The target was a TPM domain-containing protein from Bacteroidota.

Target sequence: MKIPFLSKQPKHFFKPEEEDQLIAAIREAEAKSSGEIRVHVEPKFKGEDAFARALVCFKELEMQKTKQQNGVLFYLAYEQHKFAIVADQGINAVVPANFWDEIRDNLHTAFQKKQFLEGLKAAILQTGEQLKAHFPHAGDDDQNELPDEISKA

Starting minibinder: RPRRRRARLILIVVIDWDGDEPEGLFVFDEDDPEMARRFRAFLRARRRARTRAERRAAQRRFDRITRAYVEAHR

Predicted structure:
Amino acid sequence: MKIPFLSKQPKHFFKPEEEDQLIAAIREAEAKSSGEIRVHVEPKFKGEDAFARALVCFKELEMQKTKQQNGVLFYLAYEQHKFAIVADQGINAVVPANFWDEIRDNLHTAFQKKQFLEGLKAAILQTGEQLKAHFPHAGDDDQNELPDEISKA
Amino acid sequence: RPRRRRARLILIVVIDWDGDEPEGLFVFDEDDPEMARRFRAFLRARRRARTRAERRAAQRRFDRITRAYVEAHR
Repeated sequence: MKIPFLSKQPKHFFKPEEEDQLIAAIREAEAKSSGEIRVHVEPKFKGEDAFARALVCFKELEMQKTKQQNGVLFYLAYEQHKFAIVADQGINAVVPANFWDEIRDNLHTAFQKKQFLEGLKAAILQTGEQLKAHFPHAGDDDQNELPDEISKA
Repeated sequence: RPRRRRARLILIVVIDWDGDEPEGLFVFDEDDPEMARRFRAFLRARRRARTRAERRAAQRRFDRITRAYVEAHR
């Protein structure tokens, strides 16, 4: 841990080396699958609630346009202490019944301990295991369908 | 032709990791106006809830709606 966040409002929630680790986790999680994982981080949202904002982000990132409906967005509003996951129908139809409950509970616990990087990486990699198991690359159609691994506002 | 489609989205929210806000899991179909309306009604009910029991009740009500929706679009 080289650079902690300052007590005043920082411009970036994750340090560059932490962002590098998240990008690496996203790429590992997407490896050998057609699924797309993105993370959107912002200080706070405008609008009615985190649910509505996370859905807007999902659409602005065009995550609903994966061919197998297997996009997953992890959304964080860190000044408001809000977190959301948006997962498309394709992956929701195949994961174990309590999968998202377990991811949610683990993230909640990690974030209460301020283990944001560690918790998010674990969730990303666990989601990647489901993507690899259920949406493996077949026939080398492995183009990245979406623009960026981490989105910021 | 009926306008029924498979449910498209699930949203999982951790609503305040420094508090004890209830966490929700639900199915949302943006292209179905009735589901969008019920989703917003669920969000309002959750915001108005004063106890953990009330939040769980709102979640259970929405879960029944989403299960029926998924079954109808199977």

All structures and outcomes here were predicted by a model, and none was verified by measurement.

We begin with the binder replacements F26→Y + V27→A + F39→Y. Both phenylalanines lay against target F51, while V27 had no steady partner on the target. This candidate was a better predicted binder and became the parent sequence. Both tyrosines stayed on F51, and the binder's first strand shifted by one residue, so that L11, V13 and I15 now made the backbone hydrogen bonds to target A87, I85 and F83. That new alignment may have helped, though no single replacement could be credited.

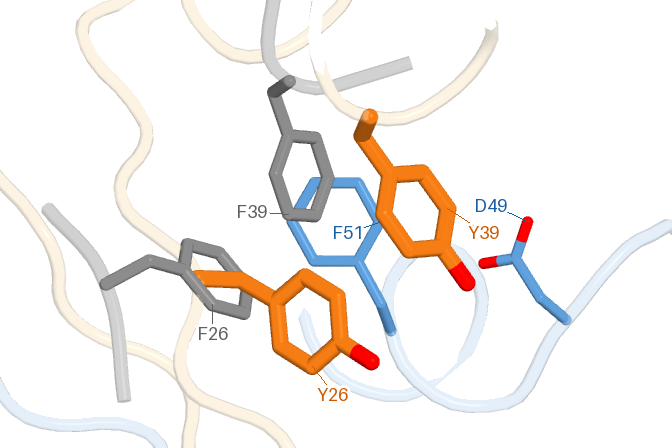
F39→Y and F26→Y near target D49 and F51, with old side chains in gray, new ones in orange and target residues in blue. Here and below, any dashes link polar atoms that lie close in one sampled model; the text follows the consensus of the predictions, so the two can differ.

Next came I10→M + D16→Y + W17→L. I10 touched target L55 and D88, D16 formed a salt bridge with target K82, and W17 nestled among target residues including L76, F83, F111 and F116. The result was a poorer predicted binder. M10 traded L55 for target F58, Y16 lost the salt bridge, and L17 reached only target H81 and F111. Leucine was probably too small for this aromatic pocket, although the lost charge may also have mattered.

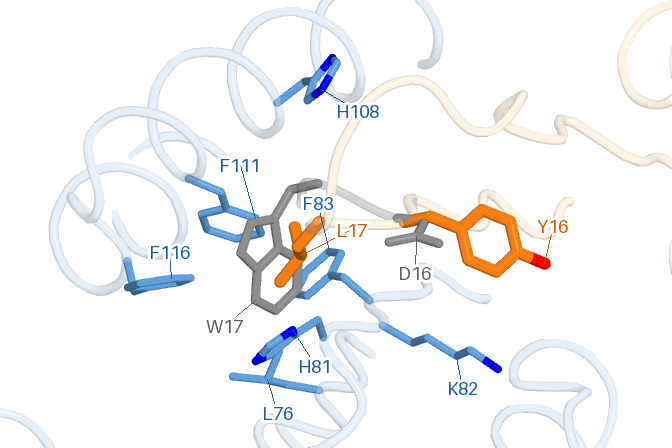
W17→L and D16→Y among target L76, H81, K82, F83, F111 and F116.

In V13→D + I15→L + E30→P, the old valine rested on target R104, the isoleucine on target F83, R104, L107 and H108, and the glutamate paired with target K59. This candidate came out a poorer predicted binder. D13 gained a salt bridge to R104 but sat near the negative charge of target D101. L15 kept only F83 and H108, and P30 gave up the pairing with K59. Repulsion and lost contacts plausibly outweighed the new bridge.

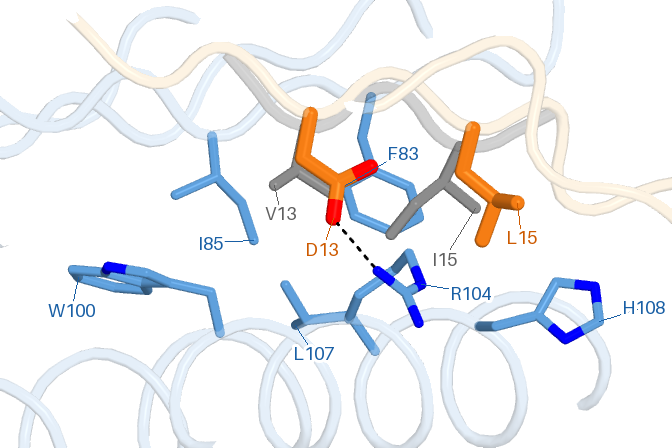
I15→L and V13→D beside target F83, I85, R104, L107 and H108.

I15→L + F28→P + A58→I changed the same isoleucine, along with F28, which leaned on target L55, and A58, which had no steady target contact. Predicted binding was about the same, and the parent sequence was kept. L15 lost target L107 but held its other partners, and P28 still reached L55, so both seemed tolerable here.

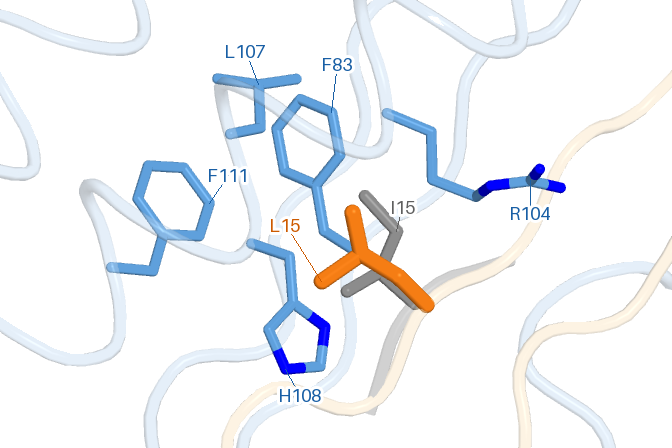
I15→L with target F83, R104, L107, H108 and F111.

What about L11→H + D16→H + L43→Y? L11 lay against target N92, D16 paired with target K82, and L43 only grazed target D49. These replacements made a poorer predicted binder. H11 preserved the leucine's contacts, and Y43 settled on target E48 and D49. H16 touched target H81 and K82 without a salt bridge, making the missing negative charge a reasonable suspect.

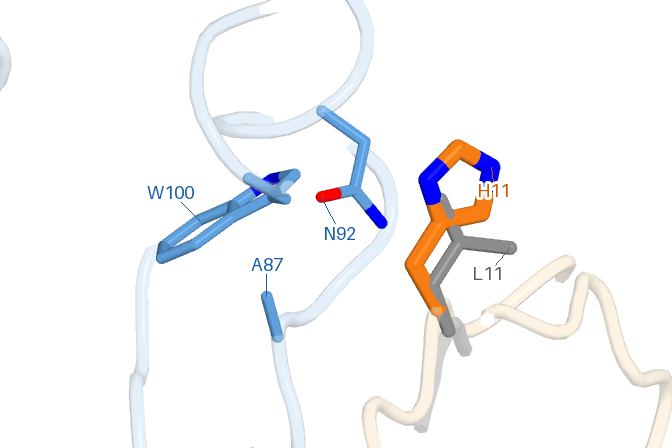
L11→H near target A87, N92 and W100.

I10→V + L11→P + I15→L fell entirely within the first strand, where I10 met target L55 and D88, L11 bonded to the backbone of target A87, and I15 sat by target F83 and R104. It was a much poorer predicted binder. V10 moved to target V86, L15 lost R104, and binder W17 let go of target Q112. P11 retained a bond to A87, but proline has no amide hydrogen and suits paired strands badly, so it was the likeliest cause.

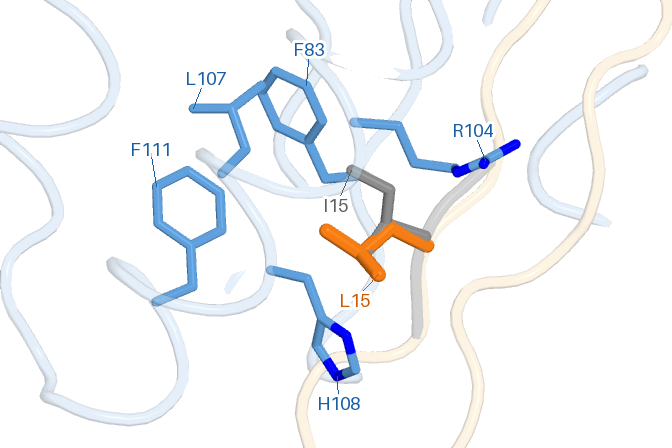
I15→L amid target F83, R104, L107 and H108.

Then came R8→H + I10→V + L25→P. R8 formed a salt bridge with target D88 and touched target Q64 and Q69, I10 lay on target L55 and D88, and L25 made no lasting contact. The candidate was a better predicted binder and took over as the parent sequence. H8 hydrogen-bonded to Q69 and D88, V10 rested on target V86, and P25 met target W100 and D101. The histidine's polar contacts may have helped, as may a loop stiffened by proline. The presence of V10 here also strengthened the case against P11 in the previous candidate.

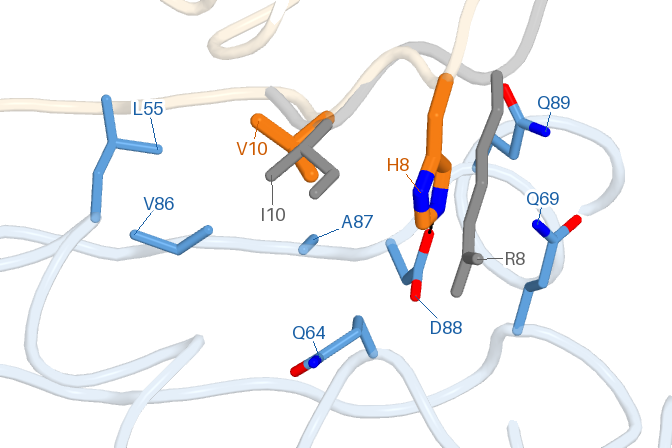
R8→H and I10→V with target L55, Q64, Q69, V86, D88 and Q89.

With D18→H + D20→S + F28→W, the outgoing D18 hydrogen-bonded to target H81, D20 brushed target H108, and F28 covered target F51 and L55. This was neither a better nor a poorer predicted binder, and it was not carried forward. Each new residue kept its predecessor's contacts, so the larger ring at 28 apparently had little to add.

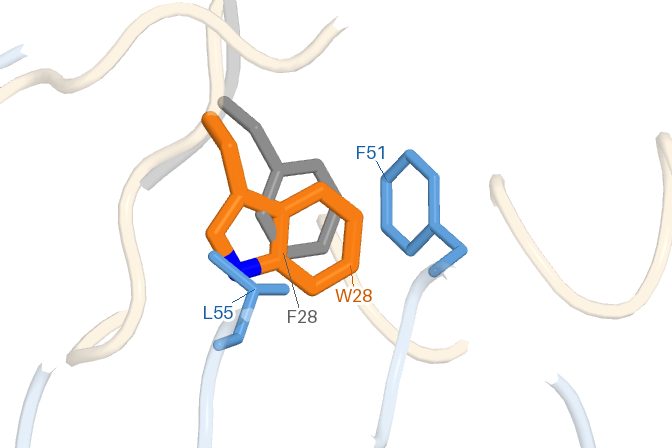
F28→W beside target F51 and L55.

L11→E + V13→F + V14→L altered the middle of the first strand. L11 touched target N92 and W100, V13 touched target I85 and R104, and V14 faced target F51. A much poorer predicted binder resulted. E11 lost W100, F13 reached it, and L14 added target A50 and A84, but binder I15, P22 and G24 lost contacts with the target helix carrying R104. The extra bulk may have pushed the binder off that helix.

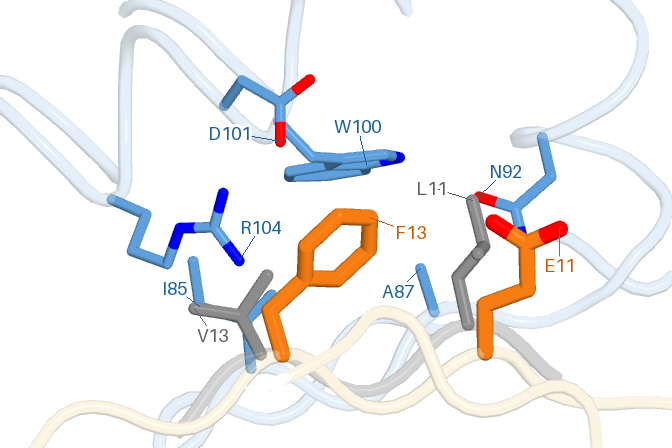
V13→F and L11→E near target I85, N92, W100 and R104.

R61→A + D63→E + R64→A lay in the binder's second helix, where none of the three steadily touched the target. This proved a better predicted binder and became the parent sequence. The new residues made no steady contact either. Elsewhere, binder R47 gained a salt bridge to target E48 while binder D31 lost one to target K59, so the contacts offered no clear explanation. Alanine and glutamate favor helices and may have steadied the fold.

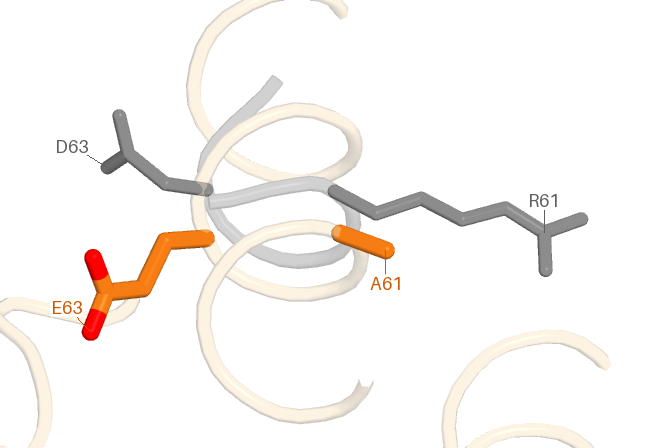
R61→A and D63→E on the binder, with no target residue close enough to be drawn.

Consider next H8→R + D16→Y + Y39→N. H8 hydrogen-bonded to target Q69 and D88, D16 paired with target K82, and Y39 bonded to target D49 while lying on target F51. The candidate was a much poorer predicted binder. R8 recovered its salt bridge to D88, but Y16 could form none with K82, and N39 fell out of contact. Losing a charge pair and an aromatic contact together probably contributed.

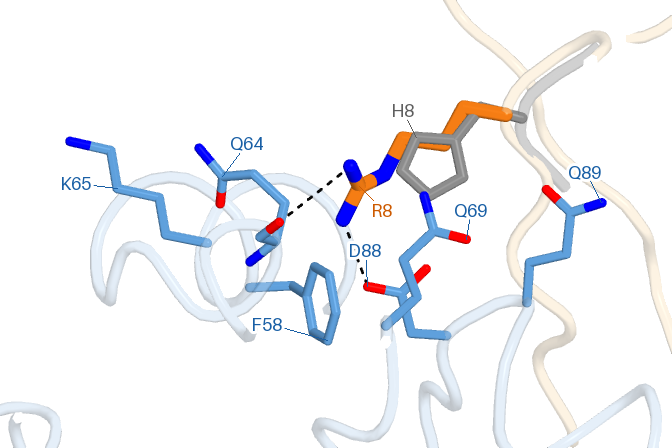
H8→R among target Q64, Q69, D88 and Q89.

Before I12→A + P22→V + F28→P, binder I12 and F28 shared target F51 and L55, I12 also reached target V86, and P22 lay on target R104 and H108. The replacements gave a far poorer predicted binder. A12 and P28 held only F51, and V22 only R104. Since P28 had been tolerated earlier alongside I12, shrinking both side chains likely left this hydrophobic patch poorly covered.

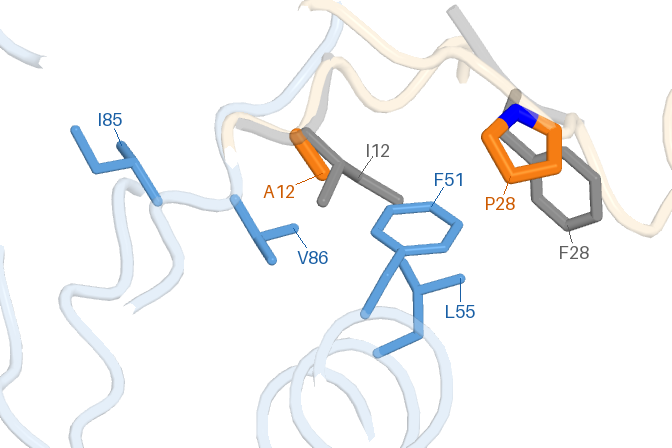
I12→A and F28→P by target F51, L55, I85 and V86.

In L9→V + L11→Y + I15→Y, the original L9 bonded through its backbone to target Q89, L11 touched target N92, and I15 reached target L107 beside F83. This one was a poorer predicted binder. The backbone bonds survived and Y11 added Q89, but Y15 missed L107, and binder V13's side chain left target I85. Tyrosine may have been too large for position 15, though its effect was not isolated.

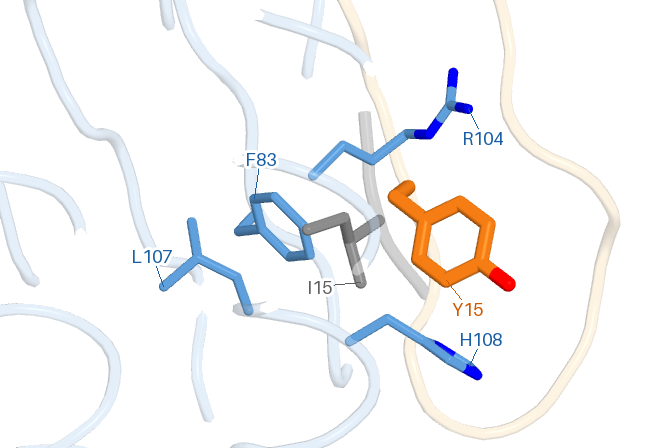
I15→Y with target F83, R104, L107 and H108.

G24→E + Y26→M + Q59→N removed a glycine whose backbone bonded to target R104, a tyrosine on target F51, and a glutamine without steady target contact. It was a much poorer predicted binder. M26 still touched F51 and binder E23 took over the bond to R104, but E24 came close to target D101. Like charges, and the loss of glycine's flexibility in this loop, were plausible costs.

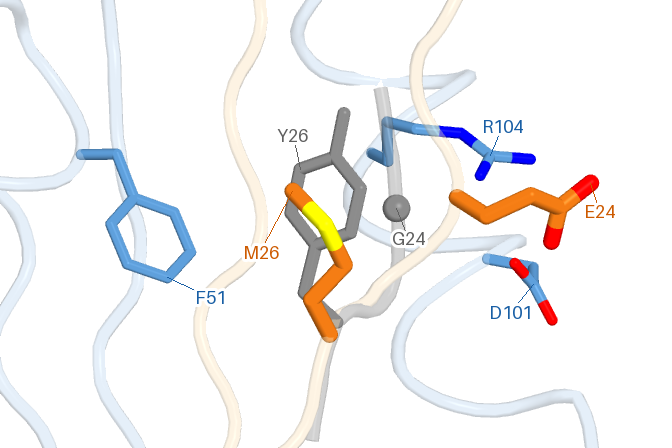
G24→E and Y26→M near target F51, D101 and R104.

How did V10→I + L11→P + E23→D fare? V10 sat on target V86, L11 bonded to target A87 and touched N92, and E23 skimmed target R104. The answer was a far poorer predicted binder. I10 took over the leucine's contacts, P11 turned toward target F51, and binder H8 lost its bonds to target Q69 and D88. This end of the strand had slipped out of its alignment, most likely because of the proline.

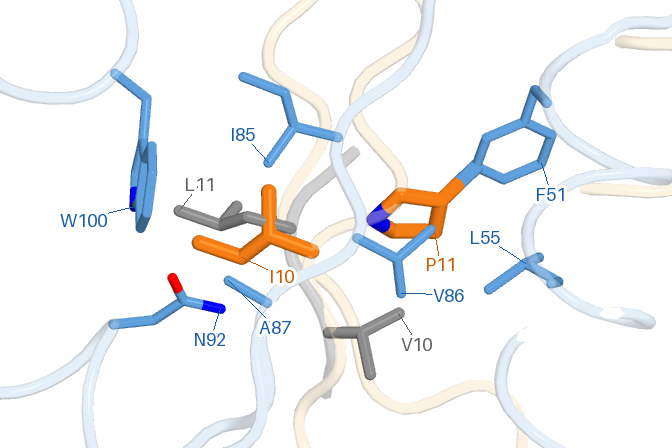
V10→I and L11→P with target F51, V86, A87 and N92.

V10→L + V13→I + Y39→F replaced the valine on target V86, the valine on target I85 and R104, and the tyrosine bonded to target D49. The outcome was a poorer predicted binder. L10 added target F58 and D88, and I13 added target W100, while F39 stayed on target F51 but lacked the hydroxyl for D49. That lost bond, or crowding along the strand, may have outweighed the extra packing.

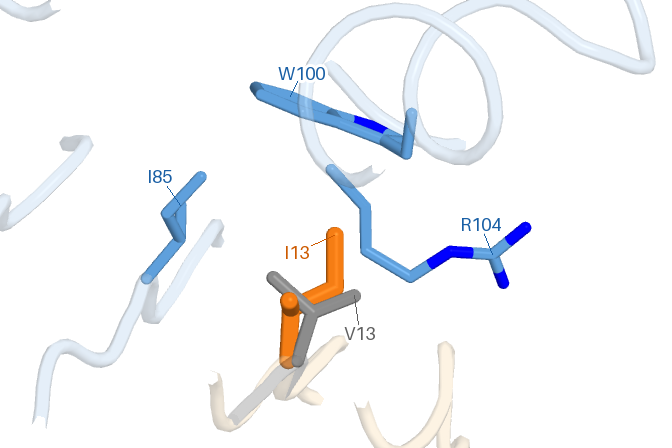
V13→I beside target I85, W100 and R104.

For H8→G + I12→M + D16→N, recall that H8 bonded to target Q69 and D88, I12 contacted target F51, L55 and V86, and D16 paired with target K82. This candidate was a much poorer predicted binder. G8 made no steady contact, M12 lost L55, and neutral N16 touched K82 without a salt bridge. The losses, spread along the strand, probably added up.

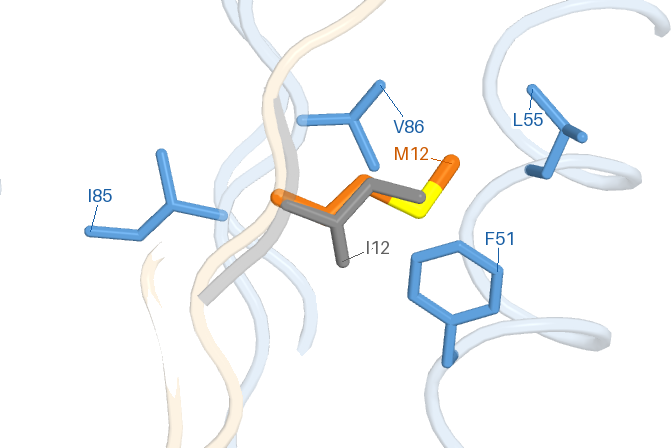
I12→M among target F51, L55, I85 and V86.

L9→A + I12→L + R46→W changed the leucine bonded to target Q89, the same isoleucine, and an arginine that formed a salt bridge with target D49. It gave a far poorer predicted binder. L12 kept all the isoleucine's partners, but A9 lost its bond to the backbone of Q89, and W46 had no steady contact. Those losses seemed the likelier causes, although leucine's different shape could not be cleared.

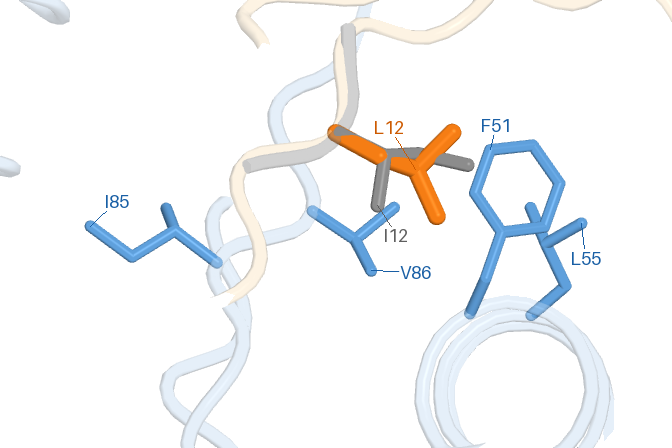
I12→L next to target F51, L55, I85 and V86.

The best design overall, a far better predicted binder than the start and one with a confidently modelled interface, carried F26→Y + V27→A + F39→Y, then R8→H + I10→V + L25→P, then R61→A + D63→E + R64→A.

Final sequence: RPRRRRAHLVLIVVIDWDGDEPEGPYAFDEDDPEMARRYRAFLRARRRARTRAERRAAQRAFEAITRAYVEAHR

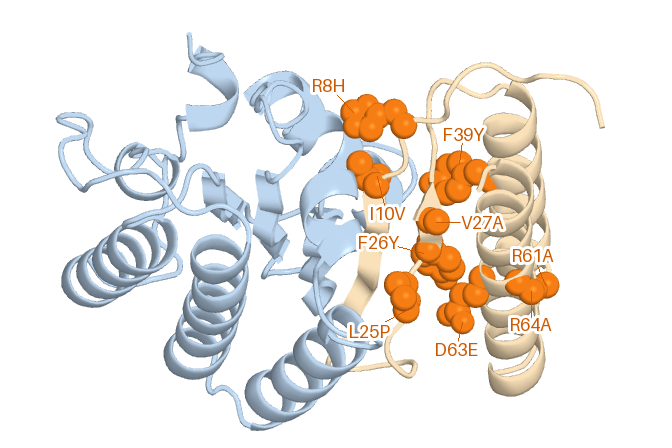
The final complex, with the target in pale blue, the binder in pale orange and side chains that differ from the start as orange spheres.

So what did this target want? The predictions favored a binder strand paired through positions 11, 13 and 15 with target A87, I85 and F83, and carrying modest aliphatic side chains from 10 to 15. At one end they favored histidine at 8 for target Q69 and D88, and at the other, aspartate at 16 for target K82 and tryptophan at 17 for the aromatic pocket. The patch around target F51 and L55 was best covered by binder I12 and rings at 26, 28 and 39. Around the rim, binder Y39, R46 and R47 complemented the target's acidic D49 and E48, while binder E30 matched target K59.

The predictions disfavored proline at 11, a small residue at 12 or 17, aromatic bulk at 13 or 15, acids near target D101, and loss of the charge at 16 or 46. Because replacements always came in groups, each of these preferences remained an inference.